The target was the PASTA domain of the probable serine/threonine-protein kinase PknB from Bifidobacterium longum.

Target sequence: GPQSTQVPDVKERSQEEARSILESAGFKVNAAVKTEDSADIAKDMVTKTDPAAGQSVPKGTTITIYVSS

Starting antibody Fv, numbered sequentially along each chain: VH: EVQLVQSGAEVKKPGESLKISCKGSGYTFTNYYIGWVRQMPGKGLEWMGYIDPKDSDTRYSEKFKVQVTISADKSISTAYLQWSSLKASDTAMYYCARRRIGPSSSKALDVWGQGTLVTVSS VL: DIVMTQTPLSLSVTPGQPASISCRSSQSLYLQYGLYDLHWYLQKPGQSPQLLIYENLFRYSGVPDRFSGSGSGTDFTLKISRVEAEDVGVYYCMQTRQDPYTFGQGTKVEIK

Predicted structure:
């Protein structure tokens, strides 16, 4: 099966930066982003990913990016 | 608009004290370090050090650590660079610049002040 | 301290032609995931420095796509695919891998 690797932490990165980092780590990135409210993170910057940063998942796993609304 | 606005040009004599300022606006001041960069006339850029405005934790380049004091007042979103006794060799342009705080954040200096020219002469 | 060495120190370019500036560090600037703690700045005549490229790869907001960074490890290049009159000034690389942060000596770019 595919080799597993940890999901990079892209919190507070722009969507463009986060996609580049996640793809470089061997992941696919969902074209659609999701939003959530955050008091601490500027609007449109990444708040989290699913699967979460630090999780070990197979390479090629599709990652969903959440941005602050 | 995100801005760093520095205090105006200074003409001083050797031995005088000086405190110049850098005021941030348009962003959350305590989310960014404020760093200071010296540019001597006709020369390149030199990193002097930086401050975390939340708790005033300060780091200096070894070259500058006994020559200047870096401080901040987060209540007015302002950082300072200070000399207790100026020398002619302190003549330079001084820039402040910000760097986002955070483990995954870029360490680039993304916004710079307009600079403060300090001239020290007899 | 990490020493940053730029070449050339001066460059005269015909408008519309490409330009490349080299920056070498005395130690690896590797951060993670193909990124480096290496940033590029332009100081136009009479102005403060402005960020162009951060972490070797990303263009800062508003920077034209004719600017790009490349390289790895200790050897980095800023490329300008077609130099324009507004690109005149002094280019600096900067490392933020370890304290104290250090700059290259600068590369002055002129139009001939």
């Amino acid at each position: 099966g595919p080799q597993s690797t940890q999901v990079p932490d892209v919190k507070e990165r722009s969507q463009e930066e986060a996609r580049s980092i996640l793809e470089s780590a061997g992941f696919k990135v969902n074209a659609a982003v999701k939003t959530e409210d955050s008091a601490d993170i500027a609007k449109d910057m990444v708040t989290k990913t699913d699967p979460a940063a630090g999780q070990s998942v197979p390479k090629g796993t599709t990652i969903t990016i959440y941005v602050s609304s | 608009e995100v801005q760093l606005v520095q205090s105006g040009a200074e003409v001083k004599k050797p031995g005088e004290s000086l405190k110049i300022s850098c005021k941030g606006s348009g962003y959350t001041f305590t989310n960014y370090y404020i760093g200071w960069v010296r540019q001597m006339p006709g020369k390149g850029l030199e990193w002097m050090g930086y401050i975390d405005p939340k708790d005033s934790d300060t780091r200096y380049s070894e070259k500058f650590k006994v020559q200047v004091t870096i401080s901040a007042d987060k209540s007015i979103s302002t950082a300072y660079l200070q000399w207790s006794s100026l020398k002619a060799s302190d003549t330079a342009m001084y820039y402040c610049a910000r760097r986002r705080i955070g483990p995954s954040s870029s360490k680039a200096l993304d916004v710079w002040g307009q600079g403060t020219l300090v001239t020290v002469s007899s | 301290d990490i020493v940053m060495t730029q070449t050339p120190l001066s460059l005269s370019v015909t408008p519309g032609q490409p330009a490349s500036i080299s920056c070498r560090s005395s130690q690896s600037l590797y951060l993670q995931y193909g990124l480096y703690d290496l940033h590029w700045y332009l100081q136009k005549p009479g102005q403060s420095p402005q960020l162009l490229i951060y972490e070797n790869l990303f263009r800062y907001s508003g920077v034209p796509d004719r600017f790009s960074g490349s390289g790895s490890g200790t050897d980095f290049t800023l490329k300008i695919s077609r130099v324009e009159a507004e690109d005149v000034g002094v280019y600096y690389c900067m490392q933020t891998r370890q304290d104290p942060y250090t700059f290259g000596q600068g590369t002055k770019v002129e139009i001939k």

All structures and binding changes here came from computational prediction, and none was measured.

Round 1 combined heavy-chain S104W with light-chain Y54K/F58T. The serine's backbone had hydrogen-bonded to target R13, the tyrosine had lain against target E17 and hydrogen-bonded to it, and the phenylalanine had rested on target E17 and S20. The predicted outcome for target engagement was a large loss. The variant could not be placed reliably, and the starting design remained the current lead. Removing two aromatic rings from the target's helix may have hurt, but no single substitution could be blamed.

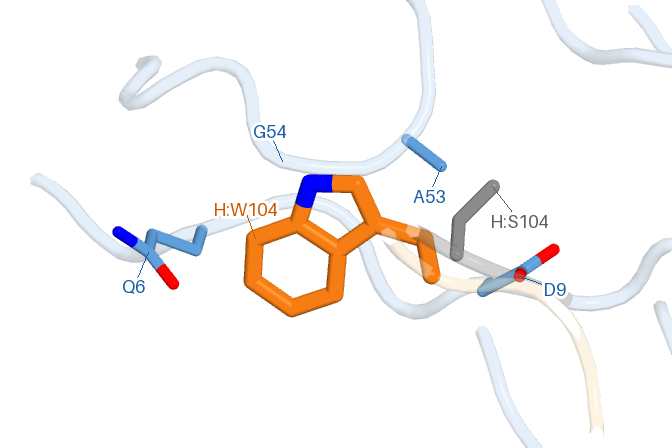
Heavy-chain S104W, with the old binder overlaid on the new pose, showing the old side chain in gray, the new one in orange and target Q6, D9, A53 and G54 in blue. Throughout, dashed lines are the polar contacts of just the one model drawn; the text follows the consensus of the predictions, so the two can differ.

Round 2 made light-chain L57K in CDR-L2, where the leucine had no consistent contact with the target. Due to this substitution, the modelled interaction was reinforced, and the variant became the current lead. The lysine hydrogen-bonded to target S20, so its longer reach and polar tip probably added a hold on the helix.

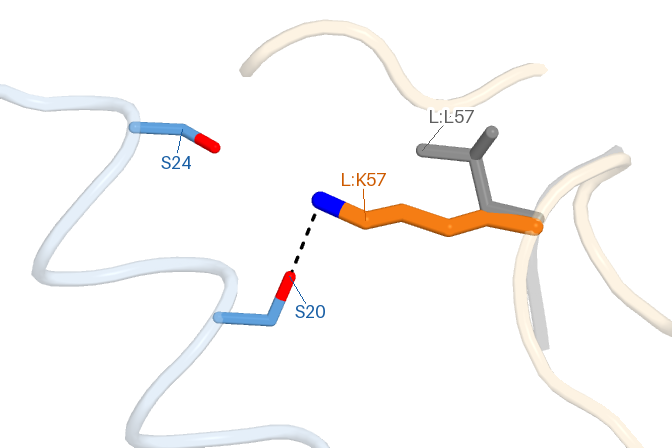
Light-chain L57K with target S20 and S24.

Round 3 tried light-chain F58H, replacing the ring that lay against target E17 and S20. The substitution was predicted to be strongly unfavorable for binding and was dropped. No dependable binding arrangement emerged. Histidine is smaller and more polar than phenylalanine, and presumably covered this stretch of helix poorly.

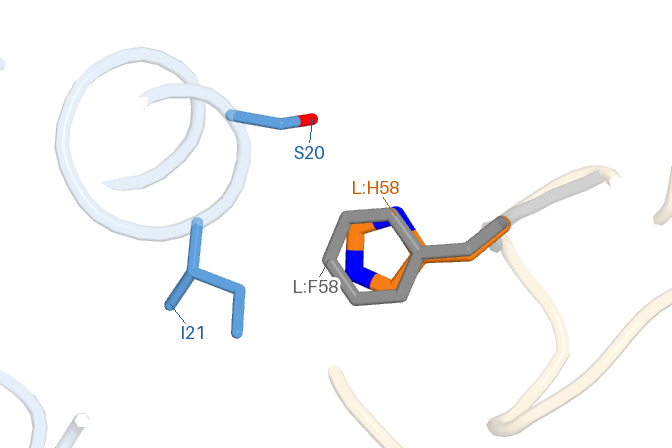
Light-chain F58H with target S20 and I21, the old binder overlaid on the new pose.

Round 4 introduced light-chain Y36N in CDR-L1, at a tyrosine with no regular partner on the target. Predicted affinity increased relative to the current lead, and the substitution was kept alongside L57K. The asparagine made no lasting contact either, so the contacts did not explain the gain.

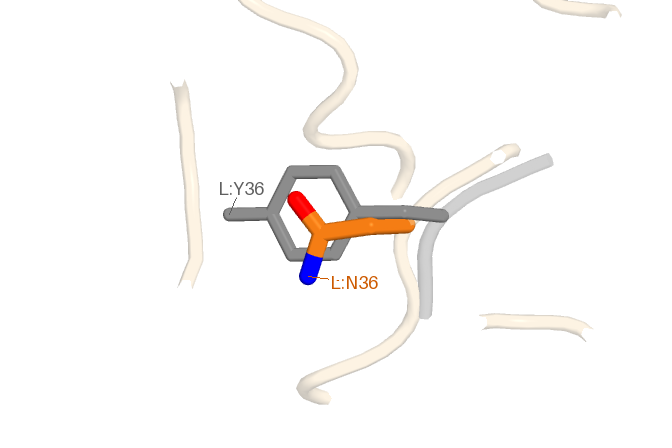
Light-chain Y36N, with no target residue near enough to draw.

Round 5 tested heavy-chain K54S in CDR-H2, where the lysine had not engaged the target consistently. For this variant, predicted binding persisted essentially unchanged, and the current lead stood. The serine was equally uninvolved, suggesting that this charge mattered little.

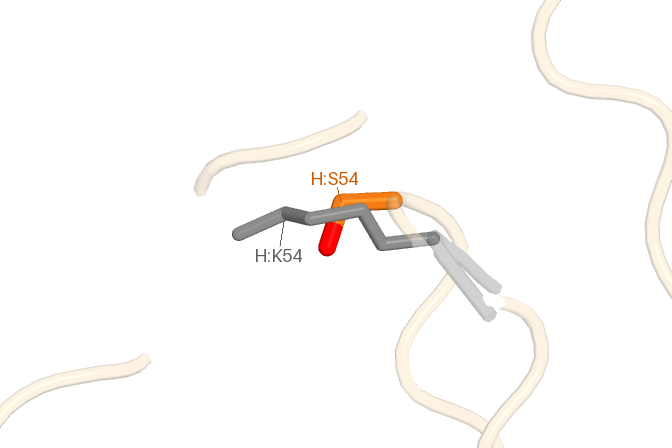
Heavy-chain K54S, with no target residue close enough to show.

Round 6 made heavy-chain S105A in CDR-H3, at a serine that only grazed target R13. Carrying it, the antibody was expected to bind much like the current lead, so it was not adopted in this round. The alanine also brushed R13, and heavy-chain R100 gained a hydrogen bond to the backbone of target E12. The serine's hydroxyl appeared dispensable.

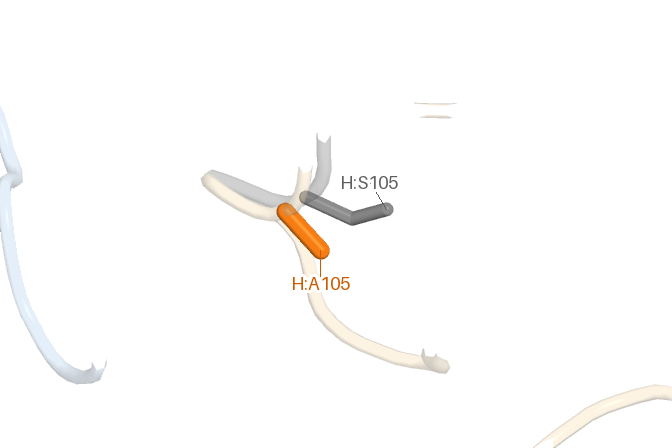
Heavy-chain S105A, with no target residue near enough to draw.

Round 7 tried light-chain Y33V in CDR-L1. The tyrosine had spanned target P8, in a loop, and I21, S24 and A25, on the helix. The computed outcome for engagement was a large loss, and the tyrosine stayed. Valine retained only the A25 contact, and the antibody shifted: heavy-chain P103 met target E12, while light-chain Q32 touched target P8 and hydrogen-bonded to the backbone of target D9. These contacts evidently did not compensate, and valine was probably too short to bridge loop and helix.

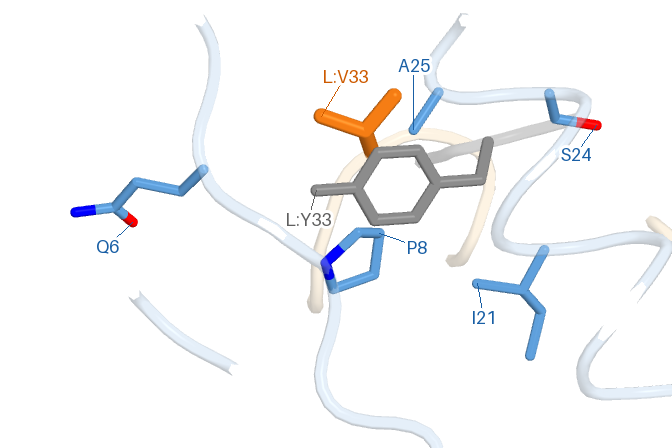
Light-chain Y33V with target Q6, P8, I21, S24 and A25.

Round 8 introduced heavy-chain S106D, at another CDR-H3 serine in marginal contact with target R13. The substitution undermined the predicted interaction and was discarded. The aspartate sat near target E17 without forming a salt bridge to R13, so repulsion between the carboxylates was the likely cause.

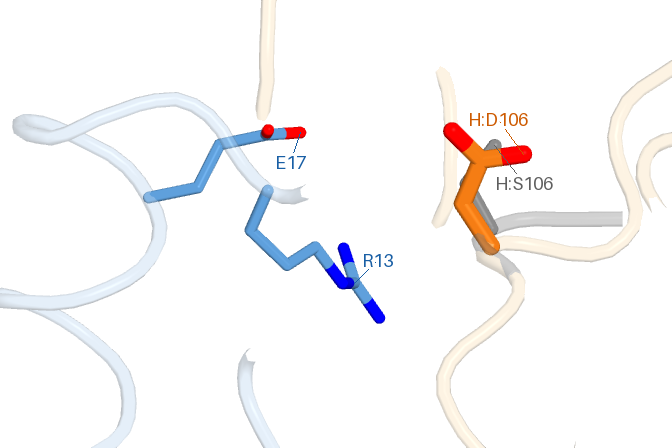
Heavy-chain S106D with target R13 and E17.

Round 9 made light-chain F58R, again exchanging the ring over target E17 and S20. This was computed to be highly unfavorable for binding, and the current lead was retained. Arginine might in principle have paired with E17, but the complex had no trustworthy geometry. Together with F58H, this suggested that the site needed a nonpolar aromatic face more than a polar or charged partner.

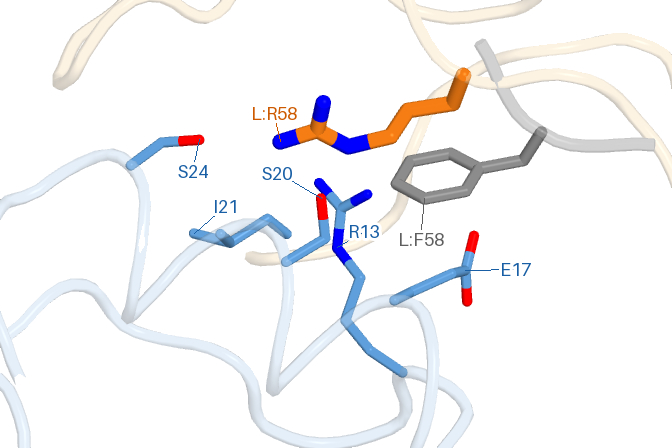
Light-chain F58R with target R13, E17, S20, I21 and S24.

Round 10 tested heavy-chain L109M, at a CDR-H3 leucine without sustained target contact. Modelled affinity was roughly maintained relative to the current lead, which stayed in place. Methionine found no partner either, and this conservative hydrophobic exchange probably left the binding surface alone.

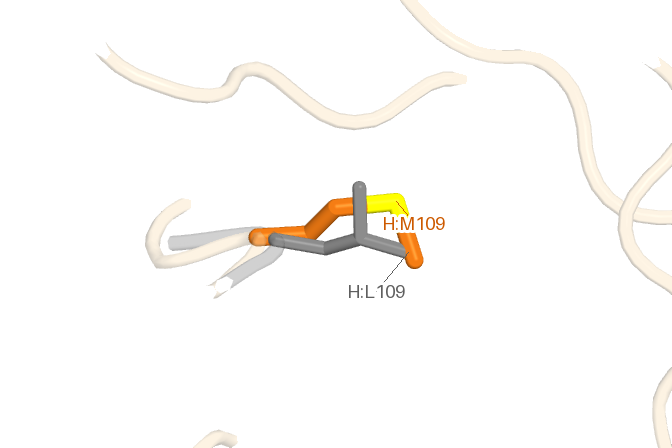
Heavy-chain L109M, with no target residue close enough to show.

Round 11 combined heavy-chain N31R/S105A with light-chain D99E. Neither N31 in CDR-H1 nor D99 in CDR-L3 had a stable target contact, and S105 only skimmed target R13. For this variant, predicted binding improved slightly, and all three substitutions entered the current lead. The arginine lay against target D40, a loop residue, and formed a salt bridge with it. The alanine still skimmed R13, and the glutamate remained unengaged. The salt bridge was a plausible source of the gain, since S105A alone had been neutral, but neither N31R nor D99E was tested separately.

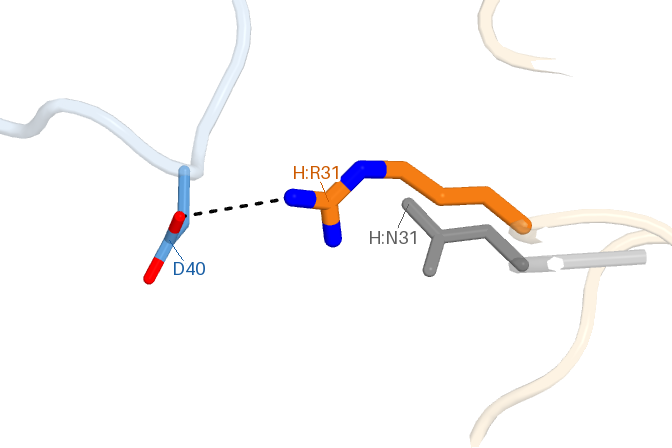
Heavy-chain N31R with target D40.

Round 12 tried heavy-chain R100V in CDR-H3. This arginine, salt-bridged to target E12 in the starting design, hydrogen-bonded to that residue's backbone in the current lead. Carrying valine, the antibody was predicted to bind worse, so the arginine was kept. Valine made no persistent contact. Heavy-chain R31 also lost its salt bridge, and heavy-chain S104 lost its contacts with target D9 and K11, although light-chain K57 gained a hydrogen bond to target S24. The long, polar arginine may have helped seat the heavy chain against the target's loops.

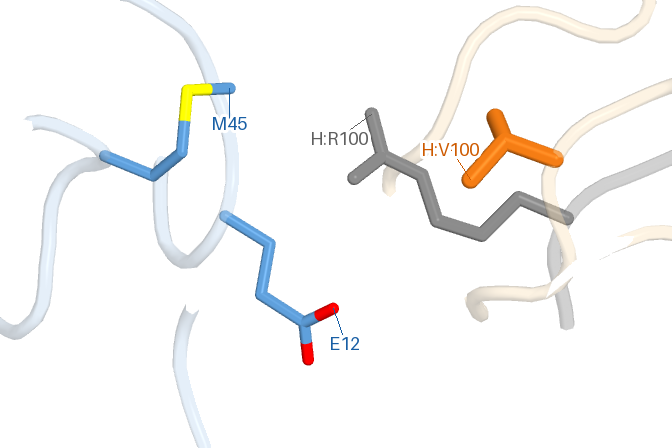
Heavy-chain R100V with target E12 and M45.

Round 13 made heavy-chain S104E. The serine had nestled against target D9, hydrogen-bonded to the backbone of target K11 and used its own backbone to bond to target R13. The predicted result for engagement was a loss, and the substitution was set aside. Glutamate kept the R13 bond and still touched D9, but the K11 bond disappeared, as did the salt bridge from heavy-chain R31. Placing a negative charge beside D9 while giving up a small hydrogen-bond donor probably accounted for the decline.

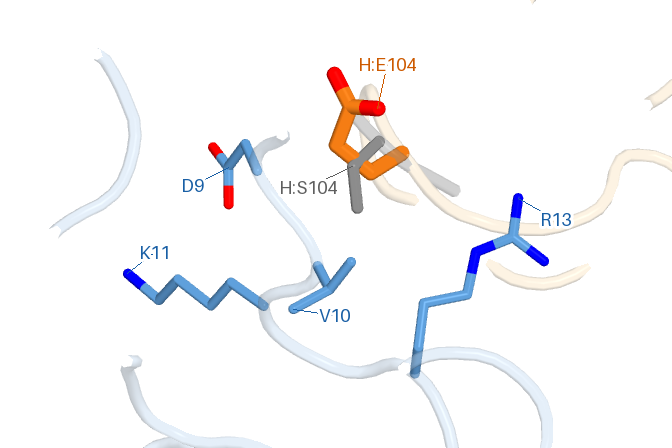
Heavy-chain S104E with target D9, V10, K11 and R13.

Round 14 introduced light-chain Y54E, at the framework tyrosine that leaned on target E17 and hydrogen-bonded to it. With this substitution the modelled interaction was weakened, and the current lead stood. Both contacts gave way to a close approach of like charges, the likely penalty. Elsewhere, heavy-chain R100 gained a salt bridge to target E17, light-chain K57 bonded to target S24, and light-chain E55 no longer sat near E17. Against that, heavy-chain R31 lost its salt bridge and heavy-chain S104 its bond to target K11.

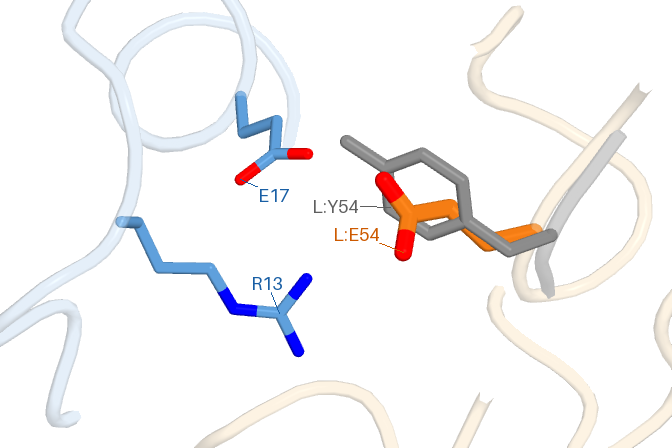
Light-chain Y54E with target R13 and E17.

The best design overall came from round 11 and carried heavy-chain N31R/S105A and light-chain Y36N/L57K/D99E. It was predicted to bind far better than the starting design, with moderate confidence in the modelled interface.

Final sequence: VH: EVQLVQSGAEVKKPGESLKISCKGSGYTFTRYYIGWVRQMPGKGLEWMGYIDPKDSDTRYSEKFKVQVTISADKSISTAYLQWSSLKASDTAMYYCARRRIGPSASKALDVWGQGTLVTVSS VL: DIVMTQTPLSLSVTPGQPASISCRSSQSLYLQYGLNDLHWYLQKPGQSPQLLIYENKFRYSGVPDRFSGSGSGTDFTLKISRVEAEDVGVYYCMQTRQEPYTFGQGTKVEIK

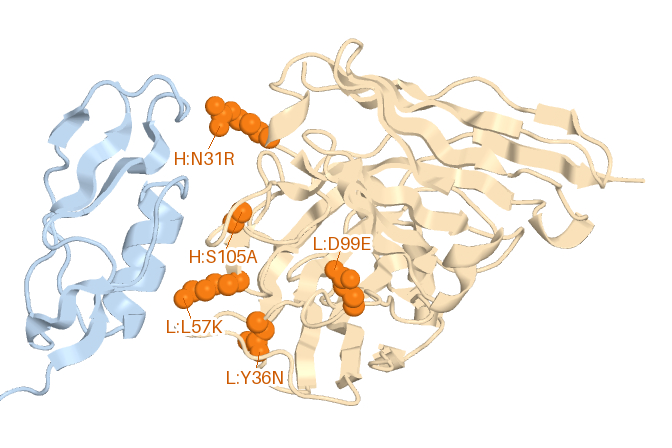
The final complex, with the target in pale blue, the antibody in pale orange and side chains that differ from the start as orange spheres.

Along the target's helix, the predictions favored light-chain aromatics: Y33 across target P8, I21 and A25, Y54 donating a hydrogen bond to target E17, and F58 over target E17 and S20. They also favored a long hydrogen-bond donor, light-chain K57, reaching target S20, and, for unclear reasons, asparagine at light-chain 36. Light-chain L35 on target I21 and light-chain E55 paired with target R13 belonged to the interface but were never varied.

Against the target's loops, the predictions favored arginine at heavy-chain 100 for target E12, a small serine at heavy-chain 104 for target D9, K11 and R13, and possibly a positive charge at heavy-chain 31 for target D40. They disfavored shrinking light-chain Y33, making light-chain F58 polar or charged, and adding acidic side chains beside target D9 or E17.